A tryptophan lies at the heart of the modelled binding site on the 8.4 kDa cro protein, among arginines, an aspartate and several aliphatic side chains. An antibody Fv directed at this site was varied through successive mutants, each built on and compared with the best design so far, termed the reference. All structures and effects described here came from computational prediction, and none was confirmed by experiment.

Target sequence: MTSIAPPLPDASATTIEALIQDCGGVSVVARALKLSRQSVWEWLERGRLPWSELDGRTQYAPVLAGMQRELSLSVDDIRRIGLTI

Starting Fv: VH: QVQLQESGPGLVKPSETLSLTCTVSGYSISGGGAWGWIRQPPGKGLEWIGSILNFGPTIYNPSLKTRVTISVDTSKNQFSLKLSSVTAADTAVYYCARILSLSEDPEDGDSPAIDIWGQGTMVTVSS VL: QSALTQPPSASGSPGQSVTISCTGTSSDIGGYNYVSWYQQHPGKAPKLMIYEDSKRASGVPDRFSGSKSGNTASLTVSGLQAEDEADYYCSSEAGNALLVFGGGTKLTVL

Folding the sequences together gives this model.
Amino acid sequence: MTSIAPPLPDASATTIEALIQDCGGVSVVARALKLSRQSVWEWLERGRLPWSELDGRTQYAPVLAGMQRELSLSVDDIRRIGLTI
Amino acid sequence: QVQLQESGPGLVKPSETLSLTCTVSGYSISGGGAWGWIRQPPGKGLEWIGSILNFGPTIYNPSLKTRVTISVDTSKNQFSLKLSSVTAADTAVYYCARILSLSEDPEDGDSPAIDIWGQGTMVTVSS
Amino acid sequence: QSALTQPPSASGSPGQSVTISCTGTSSDIGGYNYVSWYQQHPGKAPKLMIYEDSKRASGVPDRFSGSKSGNTASLTVSGLQAEDEADYYCSSEAGNALLVFGGGTKLTVL
Repeated sequence: MTSIAPPLPDASATTIEALIQDCGGVSVVARALKLSRQSVWEWLERGRLPWSELDGRTQYAPVLAGMQRELSLSVDDIRRIGLTI
Repeated sequence: QVQLQESGPGLVKPSETLSLTCTVSGYSISGGGAWGWIRQPPGKGLEWIGSILNFGPTIYNPSLKTRVTISVDTSKNQFSLKLSSVTAADTAVYYCARILSLSEDPEDGDSPAIDIWGQGTMVTVSS
Repeated sequence: QSALTQPPSASGSPGQSVTISCTGTSSDIGGYNYVSWYQQHPGKAPKLMIYEDSKRASGVPDRFSGSKSGNTASLTVSGLQAEDEADYYCSSEAGNALLVFGGGTKLTVL
């Protein structure tokens, strides 16, 4: 609880939901990555990018980094969202 | 053919650091994959210790996190485990492993599996 | 994180079917997380049998099948053979890229 606005988010505070919304929303991101909206929605449910991104078989984070409108997370910051590191 | 082989001392004294190395052959460790350690006490089940992700960070089992370090040496194509302050409870067979999302379909990319296991090495903690 | 619950043992006669359960919670199996299954013969490393709940790993006979409903995954071994006698472990993510295993099931072929 606070009576004032929280600080601007940093990488540790940013959620997948906040990132996807900043990139234009689920439909925009799904189109850009050539994925179904369901797949992007599942990332929101899990709170992180998929294992294919964590094991290096996909490169979604670089695309998302370029789609940010107000955020400026790095590729590595995006990959870390929702992980207990 | 990709193979993983554990190496390190089989006997470690209490309070010391258990240190193991996994050598990867037939595949570049900096290629796709996360790299992990799993252990199995005699007569008991499998316990995931931790993994190092493809882009560098490590994820550890919370019950072990304060005592575990996993690292990679790309020049030797190896990754390692250090477990500090060991007790008899740390006596186990230790396996190194590759973790991948195996599906060819990008829609199924969140399906991690341990597709390659090392043969395992017994580490005994004893005075 | 929570352990996945498996029966400690299961048995069947040659040619019969046996089903091994793996029960978790909504934060692992019951979420959008996939289950994998591993076979371990005595003295050997585990071997991947099933991934993505129901897909067989390369070289695994089609008499091994996996399924999932709610918080419970199942491994069914049909047409039991003597070499199927082994320990079987399920695994899933328990959120935040943390992995967990079930306690293991010793399958005996009578």

Numbering is sequential along each chain rather than by an antibody scheme. Initially, target Trp51 was surrounded by heavy-chain Leu53, Ile99, Ser101 and Pro112 and light-chain Glu93 and Ala97. Heavy-chain Asp110 formed salt bridges with target Arg46 and Arg48.

The first mutant, heavy-chain p.Phe55Tyr in CDR-H2, was predicted to weaken binding. Phenylalanine had rested against target Leu54, Arg79 and Arg80. Tyrosine gained a hydrogen bond to the Arg79 backbone but lost Arg80, suggesting that the hydroxyl was a poor trade for the original fit.

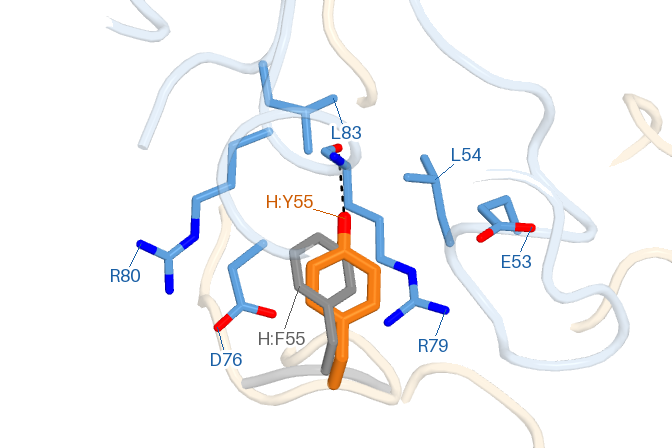
Heavy-chain p.Phe55Tyr near target Leu54, Arg79 and Arg80, with the old side chain gray, the new one orange and target residues blue. Dashes in these pictures mark polar contacts in a single prediction; the description keeps to bonds found in a majority of the models.

With heavy-chain p.Pro57Ala, p.Leu100Thr and p.Glu107Asp, predicted affinity increased. Ala57 gave up most of proline's contact with target Arg80 and Ile85, while Thr100 exchanged nonpolar contact with target Asp55 and Arg57 for a hydrogen bond to Asp55. The shorter Asp107 kept the bonds to target Ser36 and Ser39 and added one from its own backbone to Ser39. Either polar gain may have helped. This mutant became the reference.

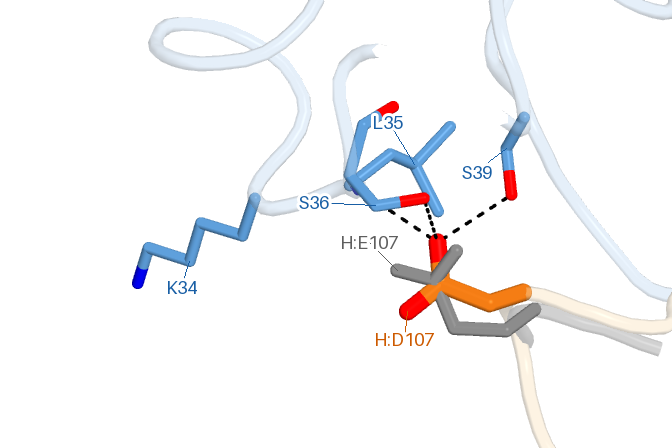
Heavy-chain p.Glu107Asp with target Leu35, Ser36 and Ser39.

Heavy-chain p.Gly33Ile, p.Ile99Gln and p.Gly109Tyr with light-chain p.Tyr32Leu came out far behind in the prediction. In CDR-H3, Tyr109 reached target Ser52, Arg57 and Thr58 but lost glycine's backbone bond to Trp51, and Gln99 placed a polar amide against that tryptophan. Ile33 and Leu32 kept their backbone bonds. A disturbed environment around Trp51 was a plausible cause.

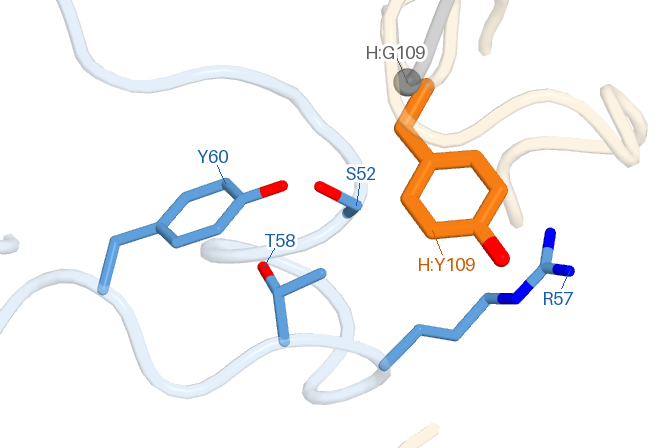
Heavy-chain p.Gly109Tyr with target Ser52, Arg57, Thr58 and Tyr60.

Heavy-chain p.Gly33Ala, p.Asn54Asp and p.Asp107Thr, combined with light-chain p.Leu98Glu, were expected to reduce affinity. Contacts at the replaced positions changed little except at 107, where threonine lost the hydrogen bonds to target Ser36 and Ser39 and made a backbone bond to Tyr60. Serine hydroxyls are good partners for a carboxylate, so its removal probably contributed.

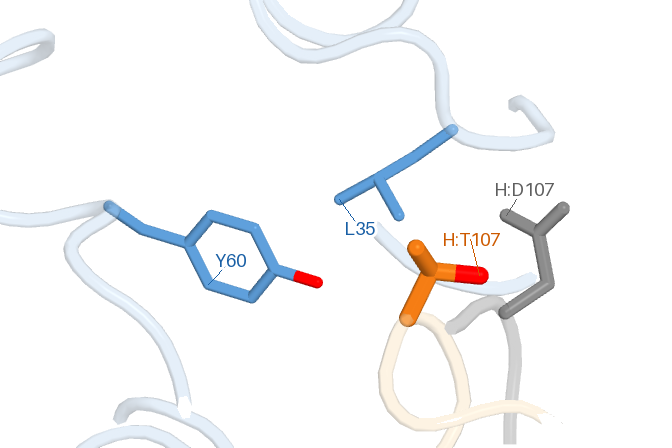
Heavy-chain p.Asp107Thr with target Leu35 and Tyr60, the old binder overlaid on the new pose.

Heavy-chain p.Phe55Ala alone was predicted to be strongly deleterious. Alanine still touched target Arg79 and formed a backbone bond to Arg80, but no longer reached Leu54. Together with the tyrosine result, this implied that an unsubstituted phenyl ring suited the surface formed by the leucine and the arginine side chains.

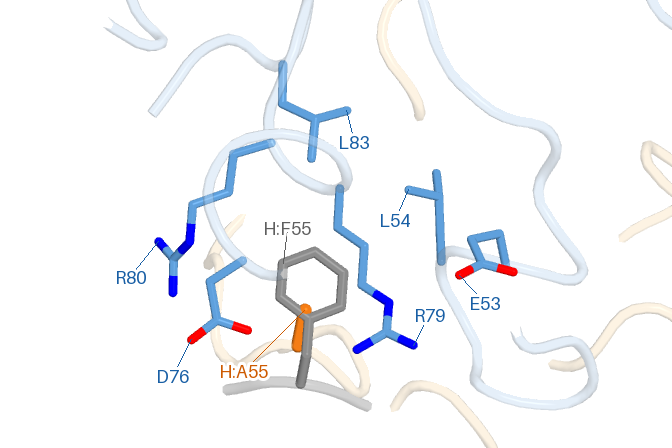
Heavy-chain p.Phe55Ala near target Leu54, Arg79 and Arg80.

For heavy-chain p.Ile59Phe, p.Ser103Asp and p.Gly109Gln with light-chain p.Glu93Asp, predicted affinity decreased sharply. Phe59 spread across target Leu83, Thr84 and Ile85, and Asp93 preserved the bonds to Arg48 and Trp51. Asp103 lost a backbone bond to target Arg57. Gln109 gained hydrogen bonds to target Ser52 and Tyr60 but, like tyrosine, forfeited the Trp51 backbone bond, hinting that the loop needed glycine here.

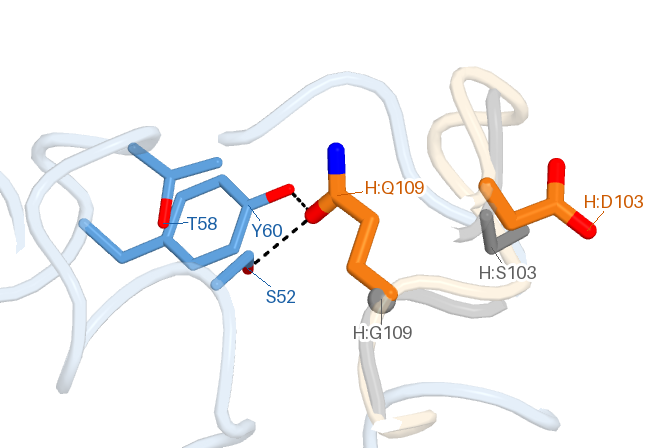
Heavy-chain p.Gly109Gln and p.Ser103Asp with target Ser52, Thr58 and Tyr60.

Heavy-chain p.Gly33Glu, p.Phe55Trp and p.Ser101Ile with light-chain p.Tyr32Phe were predicted to weaken binding greatly. Glu33 brought a negative charge close to target Asp55, and both Ile101 and the unchanged heavy-chain Thr100 lost bonds to that aspartate. The larger Trp55 extended to target Leu83 while its heavy-chain neighbour Asn54 lost the backbone bond to target Leu54. Phe32 kept its bond to target Arg46. Repulsion and crowding may both have played a part.

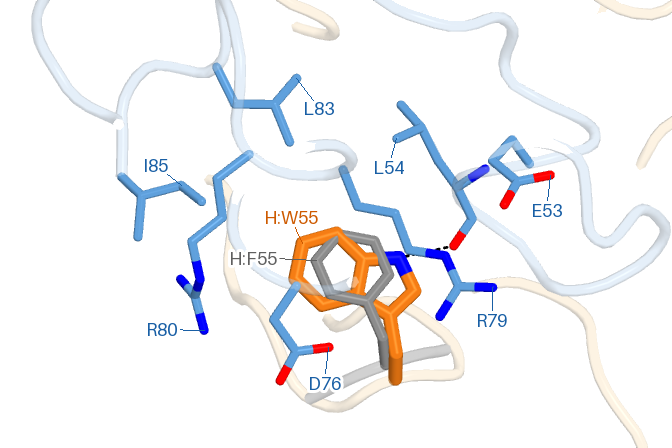
Heavy-chain p.Phe55Trp with target Leu54, Arg79, Arg80 and Leu83.

Heavy-chain p.Leu53Ile with light-chain p.Ala97Leu and p.Leu98Val came out behind in the prediction. Leu97 expanded from target Trp51 to Arg48, Leu54 and Leu83, but the β-branched Ile53 lost Trp51, and Val98 had no consistent partner. The added bulk in CDR-L3 apparently did not offset the losses.

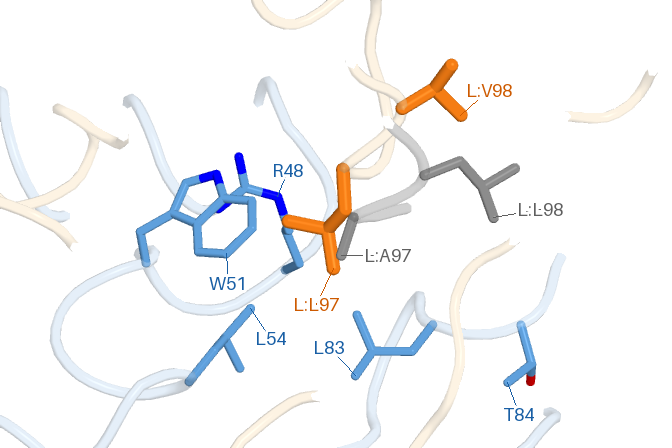
Light-chain p.Ala97Leu and p.Leu98Val with target Arg48, Trp51, Leu54, Leu83 and Thr84.

Heavy-chain p.Ala34Trp, p.Pro106Ser and p.Asp110Val were expected to reduce affinity severely. The complex could not be modelled reliably, leaving the new contacts unknown. Valine could not reproduce the salt bridges from Asp110 to target Arg46 and Arg48, although a bulky Trp34 near target Trp51 and Asp55 could also have been responsible.

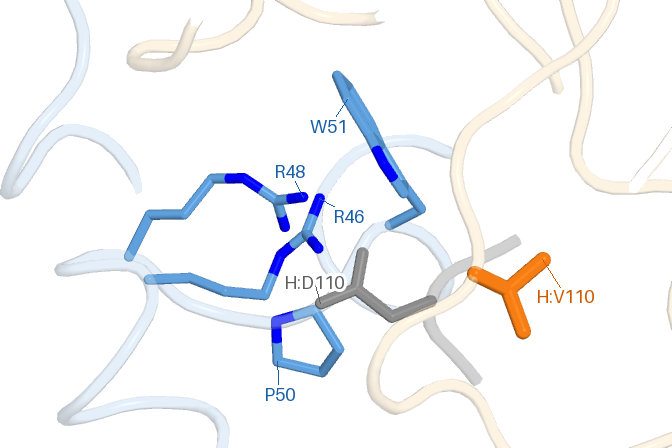
Heavy-chain p.Asp110Val with target Arg46, Arg48, Pro50 and Trp51.

The single replacement heavy-chain p.Pro112Ile was predicted to be neutral and was not retained. Isoleucine lay against target Trp51 as proline had, suggesting that nonpolar contact mattered more than the proline ring itself.

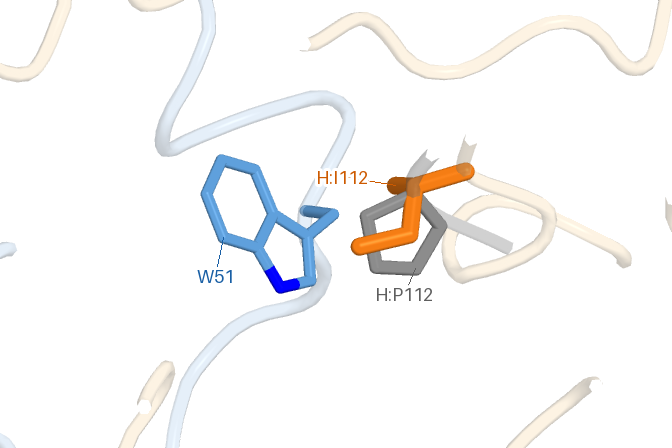
Heavy-chain p.Pro112Ile beside target Trp51.

Heavy-chain p.Asn54Lys and p.Ala57Asp with light-chain p.Asn96His left predicted affinity essentially unchanged, and the reference stood. Lys54 kept the backbone bond to target Leu54, Asp57 gained a salt bridge with Arg80, and His96 hydrogen-bonded to the Gly82 backbone instead of Thr84. Heavy-chain Phe55 lost contact with target Leu54, possibly cancelling any gain.

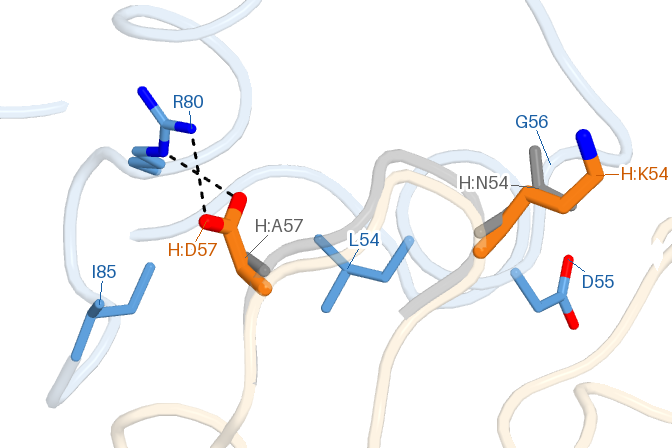
Heavy-chain p.Asn54Lys and p.Ala57Asp with target Leu54, Asp55, Gly56, Arg80 and Ile85.

Light-chain p.Asn96Gly was predicted to strengthen binding. Asparagine had touched target Gly82 and Leu83 and hydrogen-bonded to Thr84. Glycine instead paired backbone to backbone with Thr84, and light-chain Leu98 settled against the same residue. Removing the side chain probably let CDR-L3 sit closer to the target's C-terminal segment. This mutant became the reference.

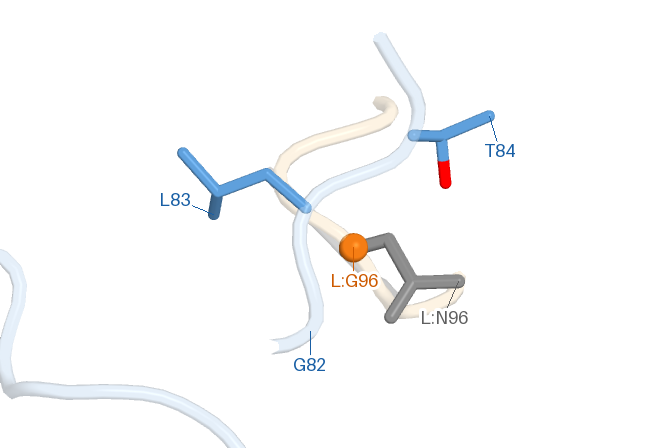
Light-chain p.Asn96Gly with target Gly82, Leu83 and Thr84.

Heavy-chain p.Asn54His came out level in the prediction and was not adopted. Like asparagine, aspartate and lysine, histidine bonded through its backbone to target Leu54 and lay against Asp55 and Gly56, consistent with a contact largely independent of the side chain.

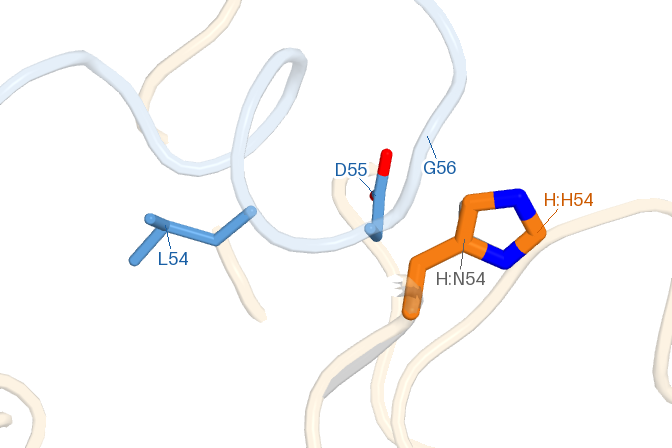
Heavy-chain p.Asn54His with target Leu54, Asp55 and Gly56.

With heavy-chain p.Asp110Glu and light-chain p.Tyr32Ser and p.Gly96Asp, predicted affinity decreased. Glu110 preserved the salt bridges with target Arg46 and Arg48. Ser32, however, lost the ring's contact with target Trp41 and Glu45, and Asp96 bonded to Thr84 without glycine's backbone pairing. Heavy-chain Ile59 also lost target Leu83 and Ile85, so the cost probably arose away from the arginines.

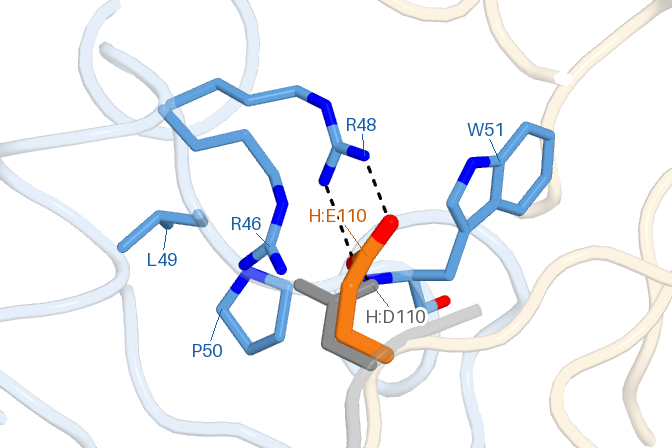
Heavy-chain p.Asp110Glu with target Arg46, Arg48, Pro50 and Trp51.

Heavy-chain p.Ile59Leu with light-chain p.Gly96Leu, p.Ala97Ile and p.Leu98Phe was predicted to be highly deleterious. Leu59 and Phe98 left the target's C-terminal segment for Trp51, Leu96 only grazed Thr84, and Ile97 lost Trp51. The enlarged CDR-L3 side chains seemed to have undone the close fit against target residues 83 to 85.

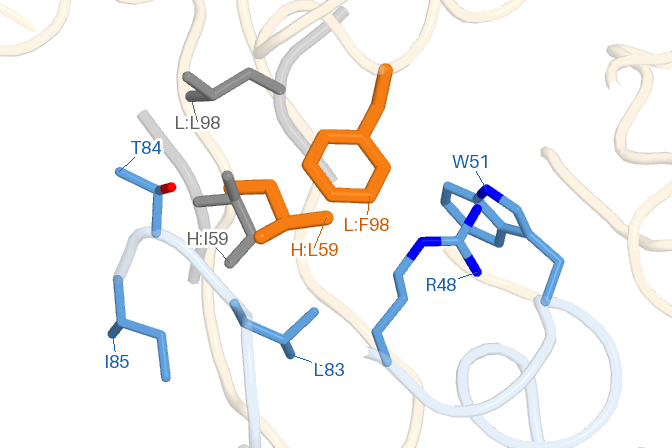
Heavy-chain p.Ile59Leu and light-chain p.Leu98Phe with target Arg48, Trp51, Leu83, Thr84 and Ile85.

Heavy-chain p.Gly32Pro, p.Asn54His, p.Ser103Asp and p.Ile114Phe were expected to enhance affinity. Whereas glycine had only brushed target Asp55, Pro32 in CDR-H1 rested against Gly56 and Arg57. His54 kept the existing contacts, Asp103 again lost the Arg57 backbone bond, and Phe114 made no consistent target contact. Elsewhere, heavy-chain Ser101 gained a hydrogen bond to target Asp55 and light-chain Leu99 reached Trp51. Pro32 was a plausible contributor but was not tested alone. This mutant became the reference.

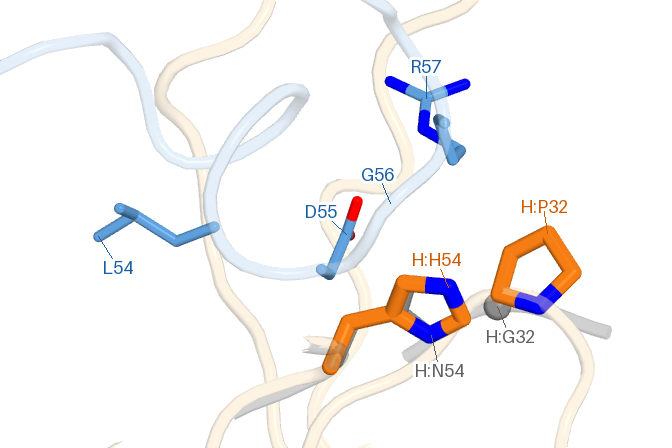
Heavy-chain p.Asn54His and p.Gly32Pro with target Leu54, Asp55, Gly56 and Arg57.

That design was the best overall, with a confidently modelled interface and predicted affinity far above that of the starting Fv. It carried heavy-chain p.Gly32Pro, p.Asn54His, p.Pro57Ala, p.Leu100Thr, p.Ser103Asp, p.Glu107Asp and p.Ile114Phe, plus light-chain p.Asn96Gly.

Final Fv: VH: QVQLQESGPGLVKPSETLSLTCTVSGYSISGPGAWGWIRQPPGKGLEWIGSILHFGATIYNPSLKTRVTISVDTSKNQFSLKLSSVTAADTAVYYCARITSLDEDPDDGDSPAFDIWGQGTMVTVSS VL: QSALTQPPSASGSPGQSVTISCTGTSSDIGGYNYVSWYQQHPGKAPKLMIYEDSKRASGVPDRFSGSKSGNTASLTVSGLQAEDEADYYCSSEAGGALLVFGGGTKLTVL

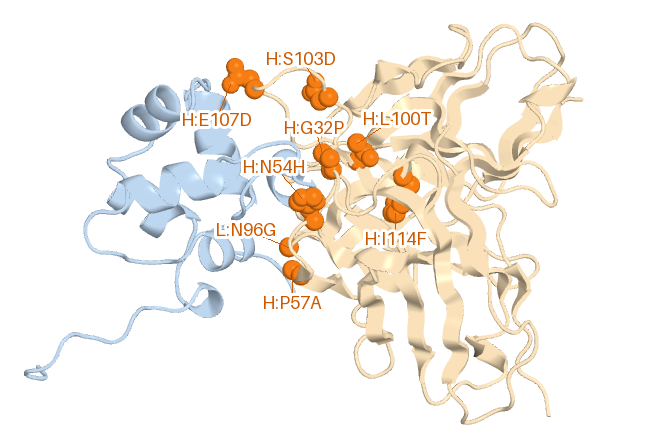
The whole final complex, with the target pale blue, the binder pale orange and side chains that differ from the start as orange spheres.

Overall, the predictions favored a largely nonpolar enclosure for target Trp51, including heavy-chain Leu53, Ile99 and proline or isoleucine at 112. They favored carboxylates at heavy-chain 110 and light-chain 93 for the Arg46 and Arg48 patch, and at heavy-chain 107 for target Ser36 and Ser39. Around target Asp55, the preferred designs had glycine at heavy-chain 33, proline at 32 and small hydroxyl side chains at 100 and 101.

The clearest preferences, each isolated by single replacements, were phenylalanine at heavy-chain 55 against target Leu54, Arg79 and Arg80, and glycine at light-chain 96 against Thr84, where heavy-chain Ile59 covered the same segment. Heavy-chain 54 appeared tolerant. On the less certain evidence of combined replacements, the predictions disfavored bulk at heavy-chain 109 or light-chain 96 to 98, an acid at heavy-chain 33, and loss of the carboxylate at heavy-chain 107 or 110.